# A minibinder on a PaaX family transcriptional regulator

The surface covered on this target, a PaaX family transcriptional regulator from an unclassified Parcubacteria group organism, consisted of largely nonpolar strands bordered by charged loops and helices. The starting minibinder laid its first helix across these strands and paired its second strand with one of them. Every structure and outcome described here was computed, and none was measured.

Target sequence: MTKEGEKVLRKWELADYSLRKPKKWDGKWRMIIFDIPEKKRKVRKQISTLFNQAGLHRLQDSVWVYPYDCEDIIGLLKTDFGIGKDLLYVIANEIENDKHLRSEFGLLNS

Starting binder: SRARRDRARRLALKALRALYDYSGGEIRNVRIEPGPFNDVRVVADTSEEYGPPLSFAEIERSVDAQLDEIFARQ

Backbone model:
Amino acid sequence: MTKEGEKVLRKWELADYSLRKPKKWDGKWRMIIFDIPEKKRKVRKQISTLFNQAGLHRLQDSVWVYPYDCEDIIGLLKTDFGIGKDLLYVIANEIENDKHLRSEFGLLNS
Amino acid sequence: SRARRDRARRLALKALRALYDYSGGEIRNVRIEPGPFNDVRVVADTSEEYGPPLSFAEIERSVDAQLDEIFARQ
Repeated sequence: MTKEGEKVLRKWELADYSLRKPKKWDGKWRMIIFDIPEKKRKVRKQISTLFNQAGLHRLQDSVWVYPYDCEDIIGLLKTDFGIGKDLLYVIANEIENDKHLRSEFGLLNS
Repeated sequence: SRARRDRARRLALKALRALYDYSGGEIRNVRIEPGPFNDVRVVADTSEEYGPPLSFAEIERSVDAQLDEIFARQ
């Protein structure tokens, strides 16, 4: 991650940036995948802290899930701050047996 | 470029593997589109309307075919 990317992540943490929560969930899951080498563990930890603060759920190492649109954040990270070559955004239109995920986000009976 | 294609492939398959394992193998369609950030967007469909579940080998071949098409245009 570049020094410019570190500045953006720090600015986002200081501003307590939050993702939009629409009134109604569209039933889709958003996934963010990154592939940062183990030797850059500090960068991975900074991203993990940011995603935890934003309310994303970690499905496994380097794979994060959120029920709402977070494309604006991904766009900012990809275009302005040199982190985007290590990130991919995936939309899962439906996930079978997603009860545990829905519970994590308070979406039971959604 | 080939480097961009290979990176997109690696990341897409990592995400799809995680979804595949979490969903119990219920991925039935995968669509890859050019993304708004000089990258790709991956859409996975698990609804029964998309037919029978794909094996992960079928998912890999679908990803490869779609990435080849996208990056051949560039």

Each mutant was built on the running best, initially the starting binder, and compared with it.

## R10K and E26R

This mutant's predicted affinity stayed about level with the running best, so neither mutation was kept. Lys10 in the binder's helix preserved arginine's salt bridge to target Asp35. Arg26, in a loop, added a salt bridge to target Glu96, but the exposed pairing brought no evident benefit.

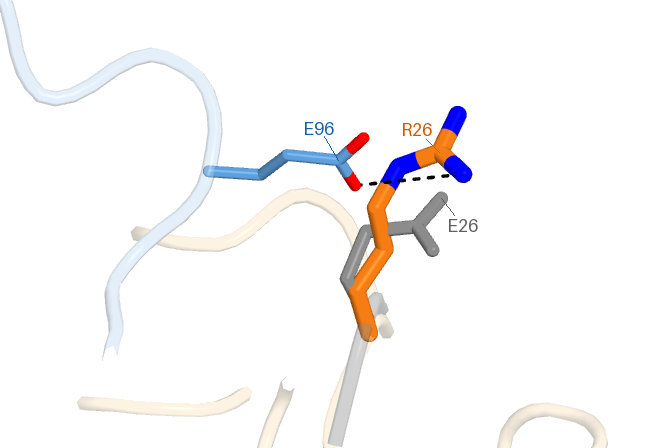
E26R beside target Glu96, with the old side chain gray, the new one orange and target residues blue. These views use one predicted model apiece and draw its polar contacts as dashes; the text counts only contacts that most of the models share.

## R41K and A44Y

I would call this pair a loser for predicted binding. In the binder's second strand, Arg41 had formed a salt bridge with target Glu71, and Ala44 backbone hydrogen bonds with target Ile91 and Asn93. The mutant could not be placed reliably; tyrosine may have been too bulky for the paired strands.

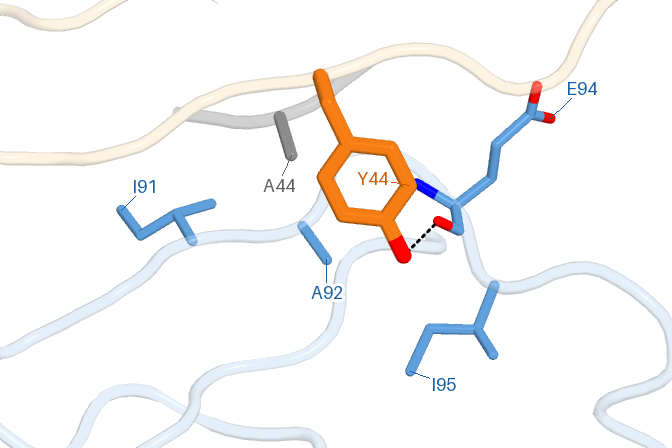
A44Y with target Ile91, Ala92, Glu94 and Ile95.

## L11E and E26D

The computed verdict on L11E with E26D was reduced binding. The binder's helical Leu11 had rested against target Asp35 and Leu88, and its Glu26 against Glu96. No dependable arrangement emerged, perhaps because Glu11 brought a negative charge to a partly nonpolar site beside an aspartate.

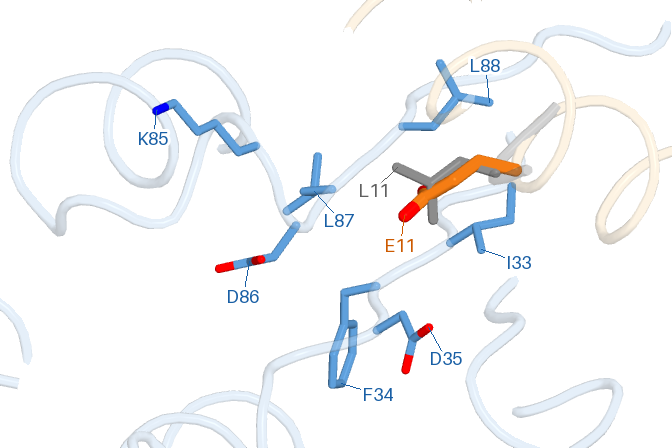
L11E among target Ile33, Phe34, Asp35 and Leu88.

## A12R, K14M and D39E

Under these mutations, the interface was predicted to become much weaker, and its geometry was uncertain. Binder Ala12 had only grazed target Leu88, and Asp39 had paired with target Lys78. Binder Lys14 had bonded to target Asp35 and the Phe34 backbone, polar interactions that a methionine side chain could not supply.

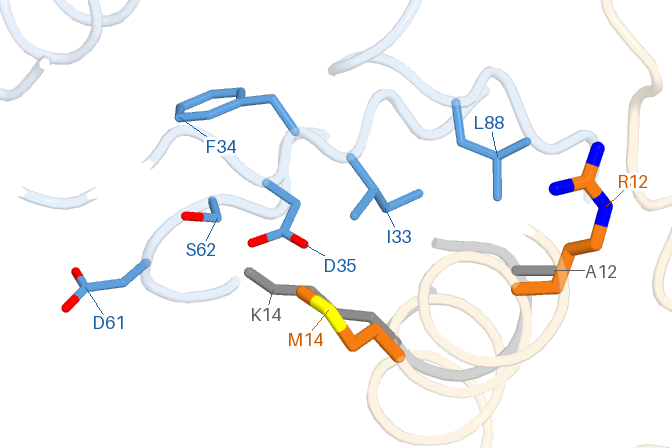
K14M and A12R near target Ile33, Phe34, Asp35 and Leu88.

## S23K, V40G and R41S

This mutant's predicted affinity sank below the running best, with no trustworthy placement. Binder Ser23 and Val40 had made only glancing contacts, whereas Arg41 had reached target Glu71. Glycine and serine side by side may have loosened the binder's pairing strand.

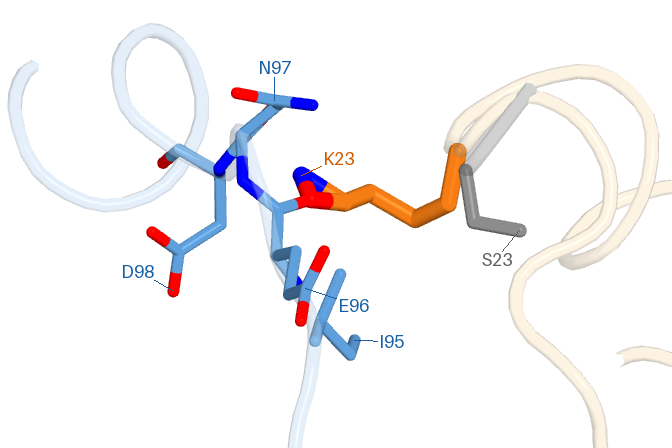
S23K near target Ile95, Glu96, Asn97 and Asp98.

## A44V and Y50H

I would call this pair a winner for predicted binding, and it became the running best. Binder Val44 kept the backbone bonds to target Ile91 and Asn93 and added contact with Ala92. His50, in a previously unengaged loop position, brushed target Glu94. Valine's preference for strands offered a plausible explanation, although neither mutation was tested alone.

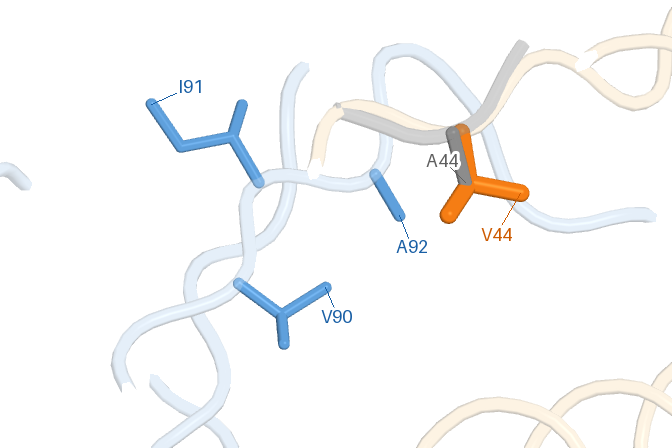
A44V against target Val90, Ile91 and Ala92.

## L11I, Y22A and F37L

The computed verdict on this trio was sharply reduced binding, with no settled position on the target. Binder Leu11 had lain against target Phe34, Asp35, Leu87 and Leu88, Tyr22 against Leu59, Ile95 and Leu101, and Phe37 against Lys78 and Thr79. Removing two aromatic rings probably sacrificed considerable buried surface.

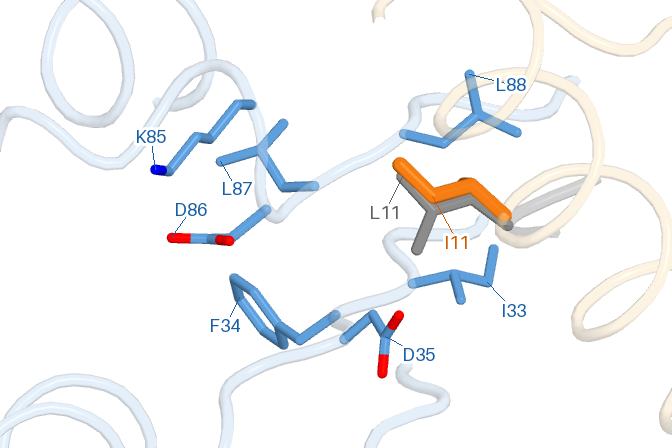
L11I, laid onto the earlier design's pose, near target Phe34, Asp35, Leu87 and Leu88.

## E26R, R41G and V42F

Under these mutations, the modelled interface became weaker. Binder Gly41 gave up arginine's salt bridge to target Glu71 and most of its packing on Tyr89 and Ile91. Binder Phe42 reached target Leu88 but lost a backbone bond to Tyr89, while Arg26 only skimmed target Glu96. The strand pairing seemed to have suffered.

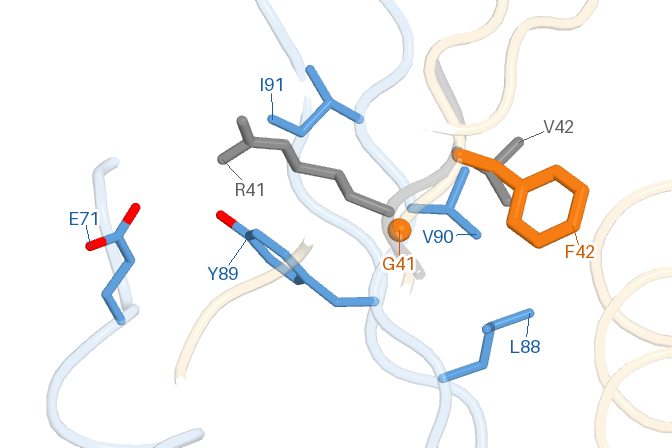
V42F and R41G with target Glu71, Leu88, Tyr89, Val90 and Ile91.

## L11K and R41E

This mutant's predicted affinity fell below the running best. Binder Lys11 hydrogen-bonded to the backbone of target Lys85 and Leu87 but lost touch with Phe34. Binder Glu41 forfeited the salt bridge to target Glu71 and scarcely met Tyr89 and Ile91. New polar bonds apparently did not repay these losses.

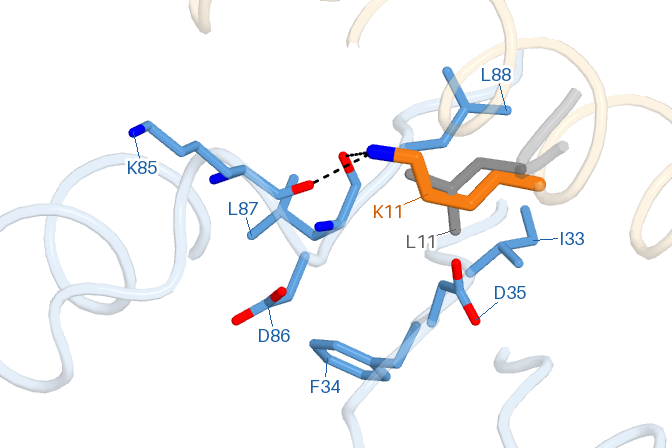
L11K among target Phe34, Asp35, Lys85, Leu87 and Leu88.

## V42I and D45F

I would count this pair a loser for predicted binding. Binder Ile42 still touched target Val90 but lost the backbone bond to Tyr89. At the strand's end, Phe45 removed a like-charge encounter with target Glu94, but also aspartate's hydrogen bond to Asn93, which may have mattered more.

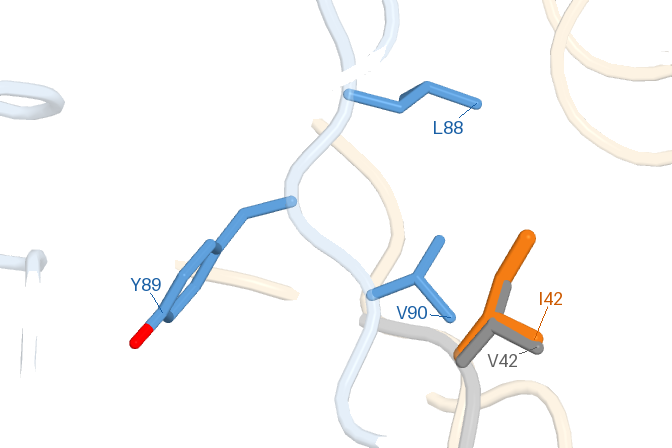
V42I beside target Leu88, Tyr89 and Val90.

## A15W and D45S

The computed verdict here was greatly reduced binding, and no reliable complex was obtained. Binder Ala15 had faced target Ile33 from the helix, and Asp45 had bonded to target Asn93. Tryptophan probably could not fit where a methyl group had sat.

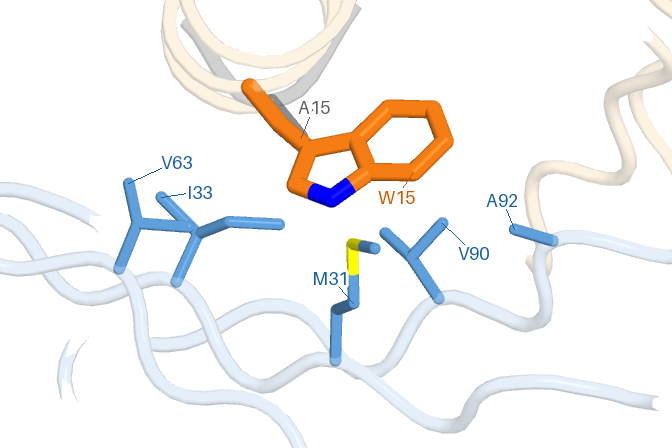
A15W facing target Met31, Ile33, Val63, Val90 and Ala92.

## R10N, R41K and D45G

Under this trio, the interface was expected to become weaker. Three polar links disappeared: binder Asn10 no longer reached target Asp35, Lys41 touched target Ile91 without bridging to Glu71, and Gly45 could not bond to target Asn93. Keeping a positive charge at position 41 had not preserved its salt bridge.

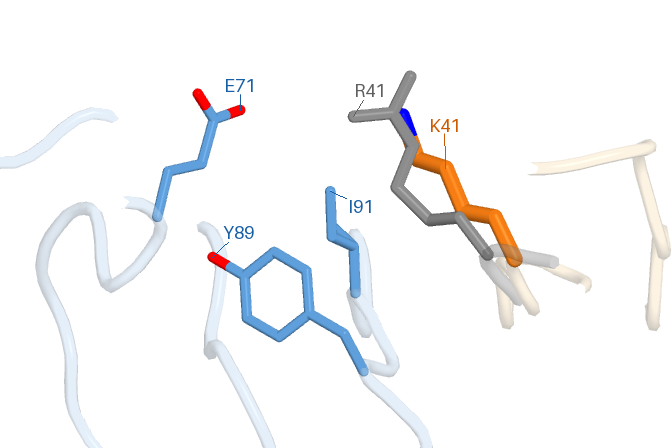
R41K with target Glu71, Tyr89 and Ile91.

## L19F and S47K

This mutant's predicted affinity dropped below the running best. In the binder's helix, Phe19 kept leucine's contacts with target Met31 and Ile95 and added Ala92. In the loop, Lys47 lost serine's hydrogen bonds to target Glu94 and formed no salt bridge, possibly outweighing the extra packing.

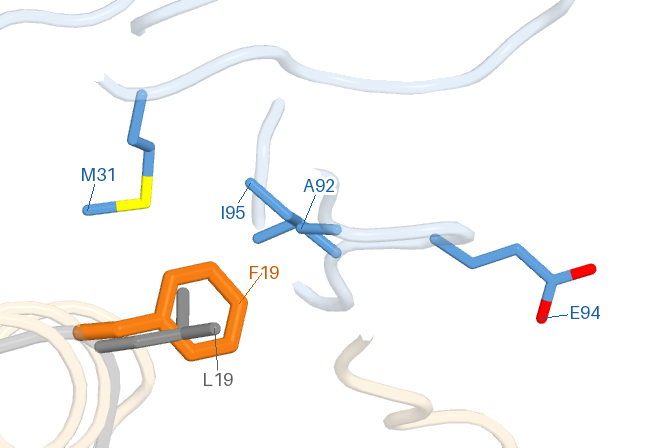
L19F against target Met31, Ala92, Glu94 and Ile95.

## A18S and V42F

I would call this pair a loser for modelled binding. Binder Ser18 gained a hydrogen bond to target Gln60 but left Val63, and nearby Lys14 lost its bond to target Phe34. Binder Phe42 reached target Leu88, this time with both backbone bonds intact. The helix may have sat less well.

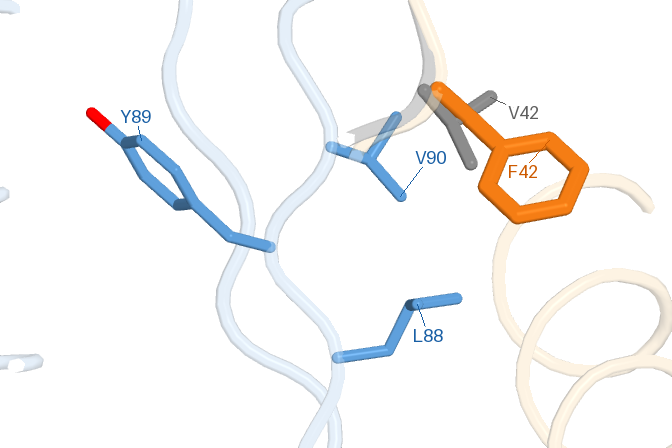
V42F beside target Leu88, Tyr89 and Val90.

## R7D, V44M and D45R

The computed verdict on these mutations was reduced binding. Binder Asp7 lost arginine's hydrogen bond to the backbone of target Lys85, while Met44 reproduced valine's contacts. Binder Arg45 merely leaned on target Asn93, and Ser47 loosened its hold on target Glu94. Charges that complemented the target on paper yielded no salt bridges.

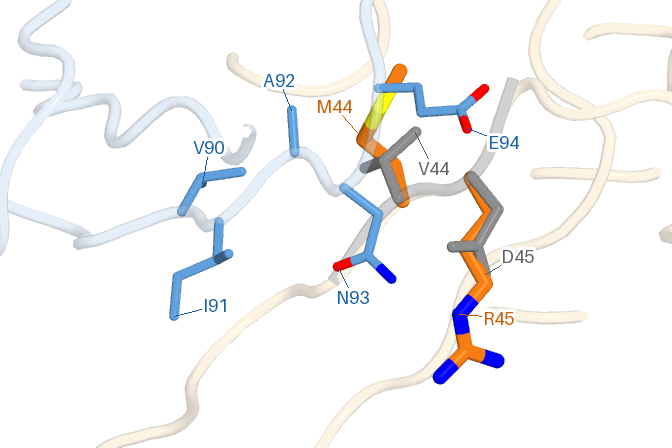
V44M and D45R along target Ile91, Ala92, Asn93 and Glu94.

## R7I, E26Q and R41M

Under this trio, the predicted interface became neither clearly stronger nor weaker, and the running best stood. Binder Ile7 largely withdrew from target Lys85, and Gln26 stayed against target Glu96. Binder Met41 lost the salt bridge but still covered target Tyr89 and Ile91, suggesting that packing there could matter more than charge.

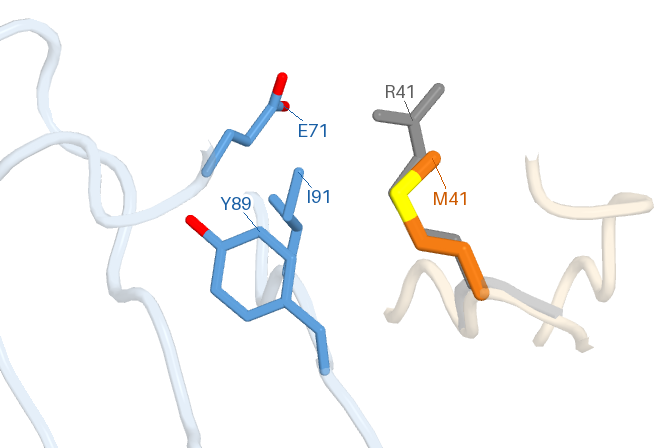
R41M with target Glu71, Tyr89 and Ile91.

## E26Q, I32V and G35S

This mutant's predicted affinity rose far above the running best, which it replaced. In the binder's first strand, Ser35 made a new hydrogen bond to target Glu71, while position 32 remained out of contact. Binder Phe37 shifted onto target Glu71 and Asp72, and Asn38 bonded to the backbone of target Gly84. Binder Gln26 still touched target Glu96, without a like charge. Serine may have anchored the adjoining loop, but no mutation's share was isolated.

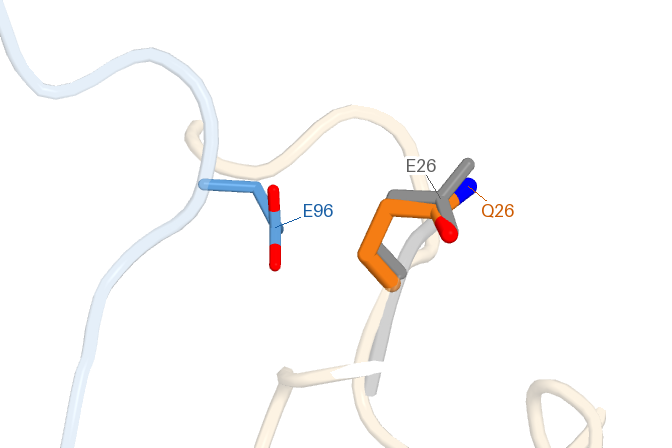
E26Q beside target Glu96.

## A15L and S47N

I would judge this pair a loser for predicted binding. Binder Leu15 extended from target Ile33 to Met31, Val63 and Val90, but binder Lys14 lost its bond to Phe34 and Ala18 left Val63. The larger side chain may have wedged the helix away. Binder Asn47 traded a backbone bond to target Glu94 for a side-chain one.

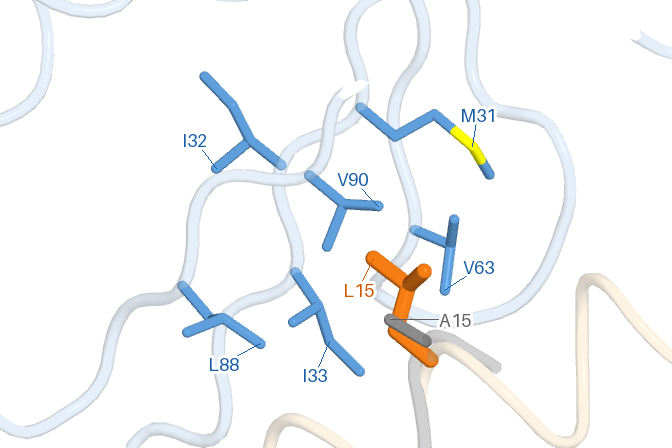
A15L facing target Met31, Ile33, Val63 and Val90.

## L11F and K14H

The computed verdict on this pair was reduced binding. Binder Phe11 lost leucine's contacts with target Ile33 and Phe34. Binder His14 still met target Ile33 but made no bond to the Phe34 backbone. Rigid rings seemed to suit this site less well than the aliphatic chains.

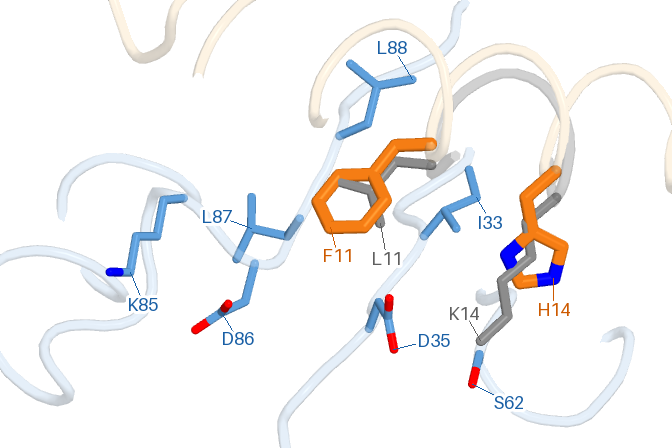
L11F and K14H near target Ile33, Asp35, Leu87 and Leu88.

## What the predictions favored

The best design carried E26Q, I32V, G35S, A44V and Y50H. It was predicted to bind far better than the start, with a confidently modelled interface.

Final binder: SRARRDRARRLALKALRALYDYSGGQIRNVRVEPSPFNDVRVVVDTSEEHGPPLSFAEIERSVDAQLDEIFARQ

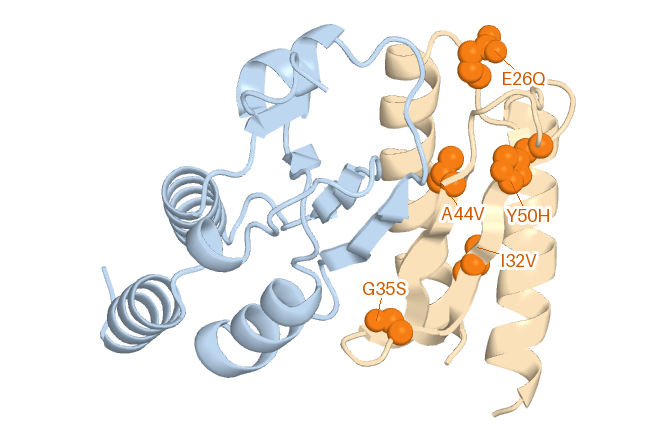
The final complex, with the target pale blue, the binder pale orange and the side chains that differ from the start as orange spheres.

Since mutations always came in groups, preferences at single positions remained inferences. On the binder's helix, the predictions favored leucine at 11, alanines at 15 and 18, and Leu19 and Tyr22 over the target's nonpolar patch. Lys14 supplied a bond to target Phe34, and a positive residue at 10 paired with target Asp35.

On the binder's second strand, they favored valines at 42 and 44, backbone-paired with target Tyr89, Ile91 and Asn93. Position 41 suited arginine or methionine, both able to cover target Tyr89. Binder Asp45 and Ser47 held target Asn93 and Glu94, while Ser35 and Phe37 engaged target Glu71.

The changes to avoid were bulk at binder positions 15 and 42, charge or a ring at 11, short side chains at 41, and loss of the hydrogen bond at 45. Extra contacts were repeatedly accompanied by weaker predicted binding when existing ones were lost.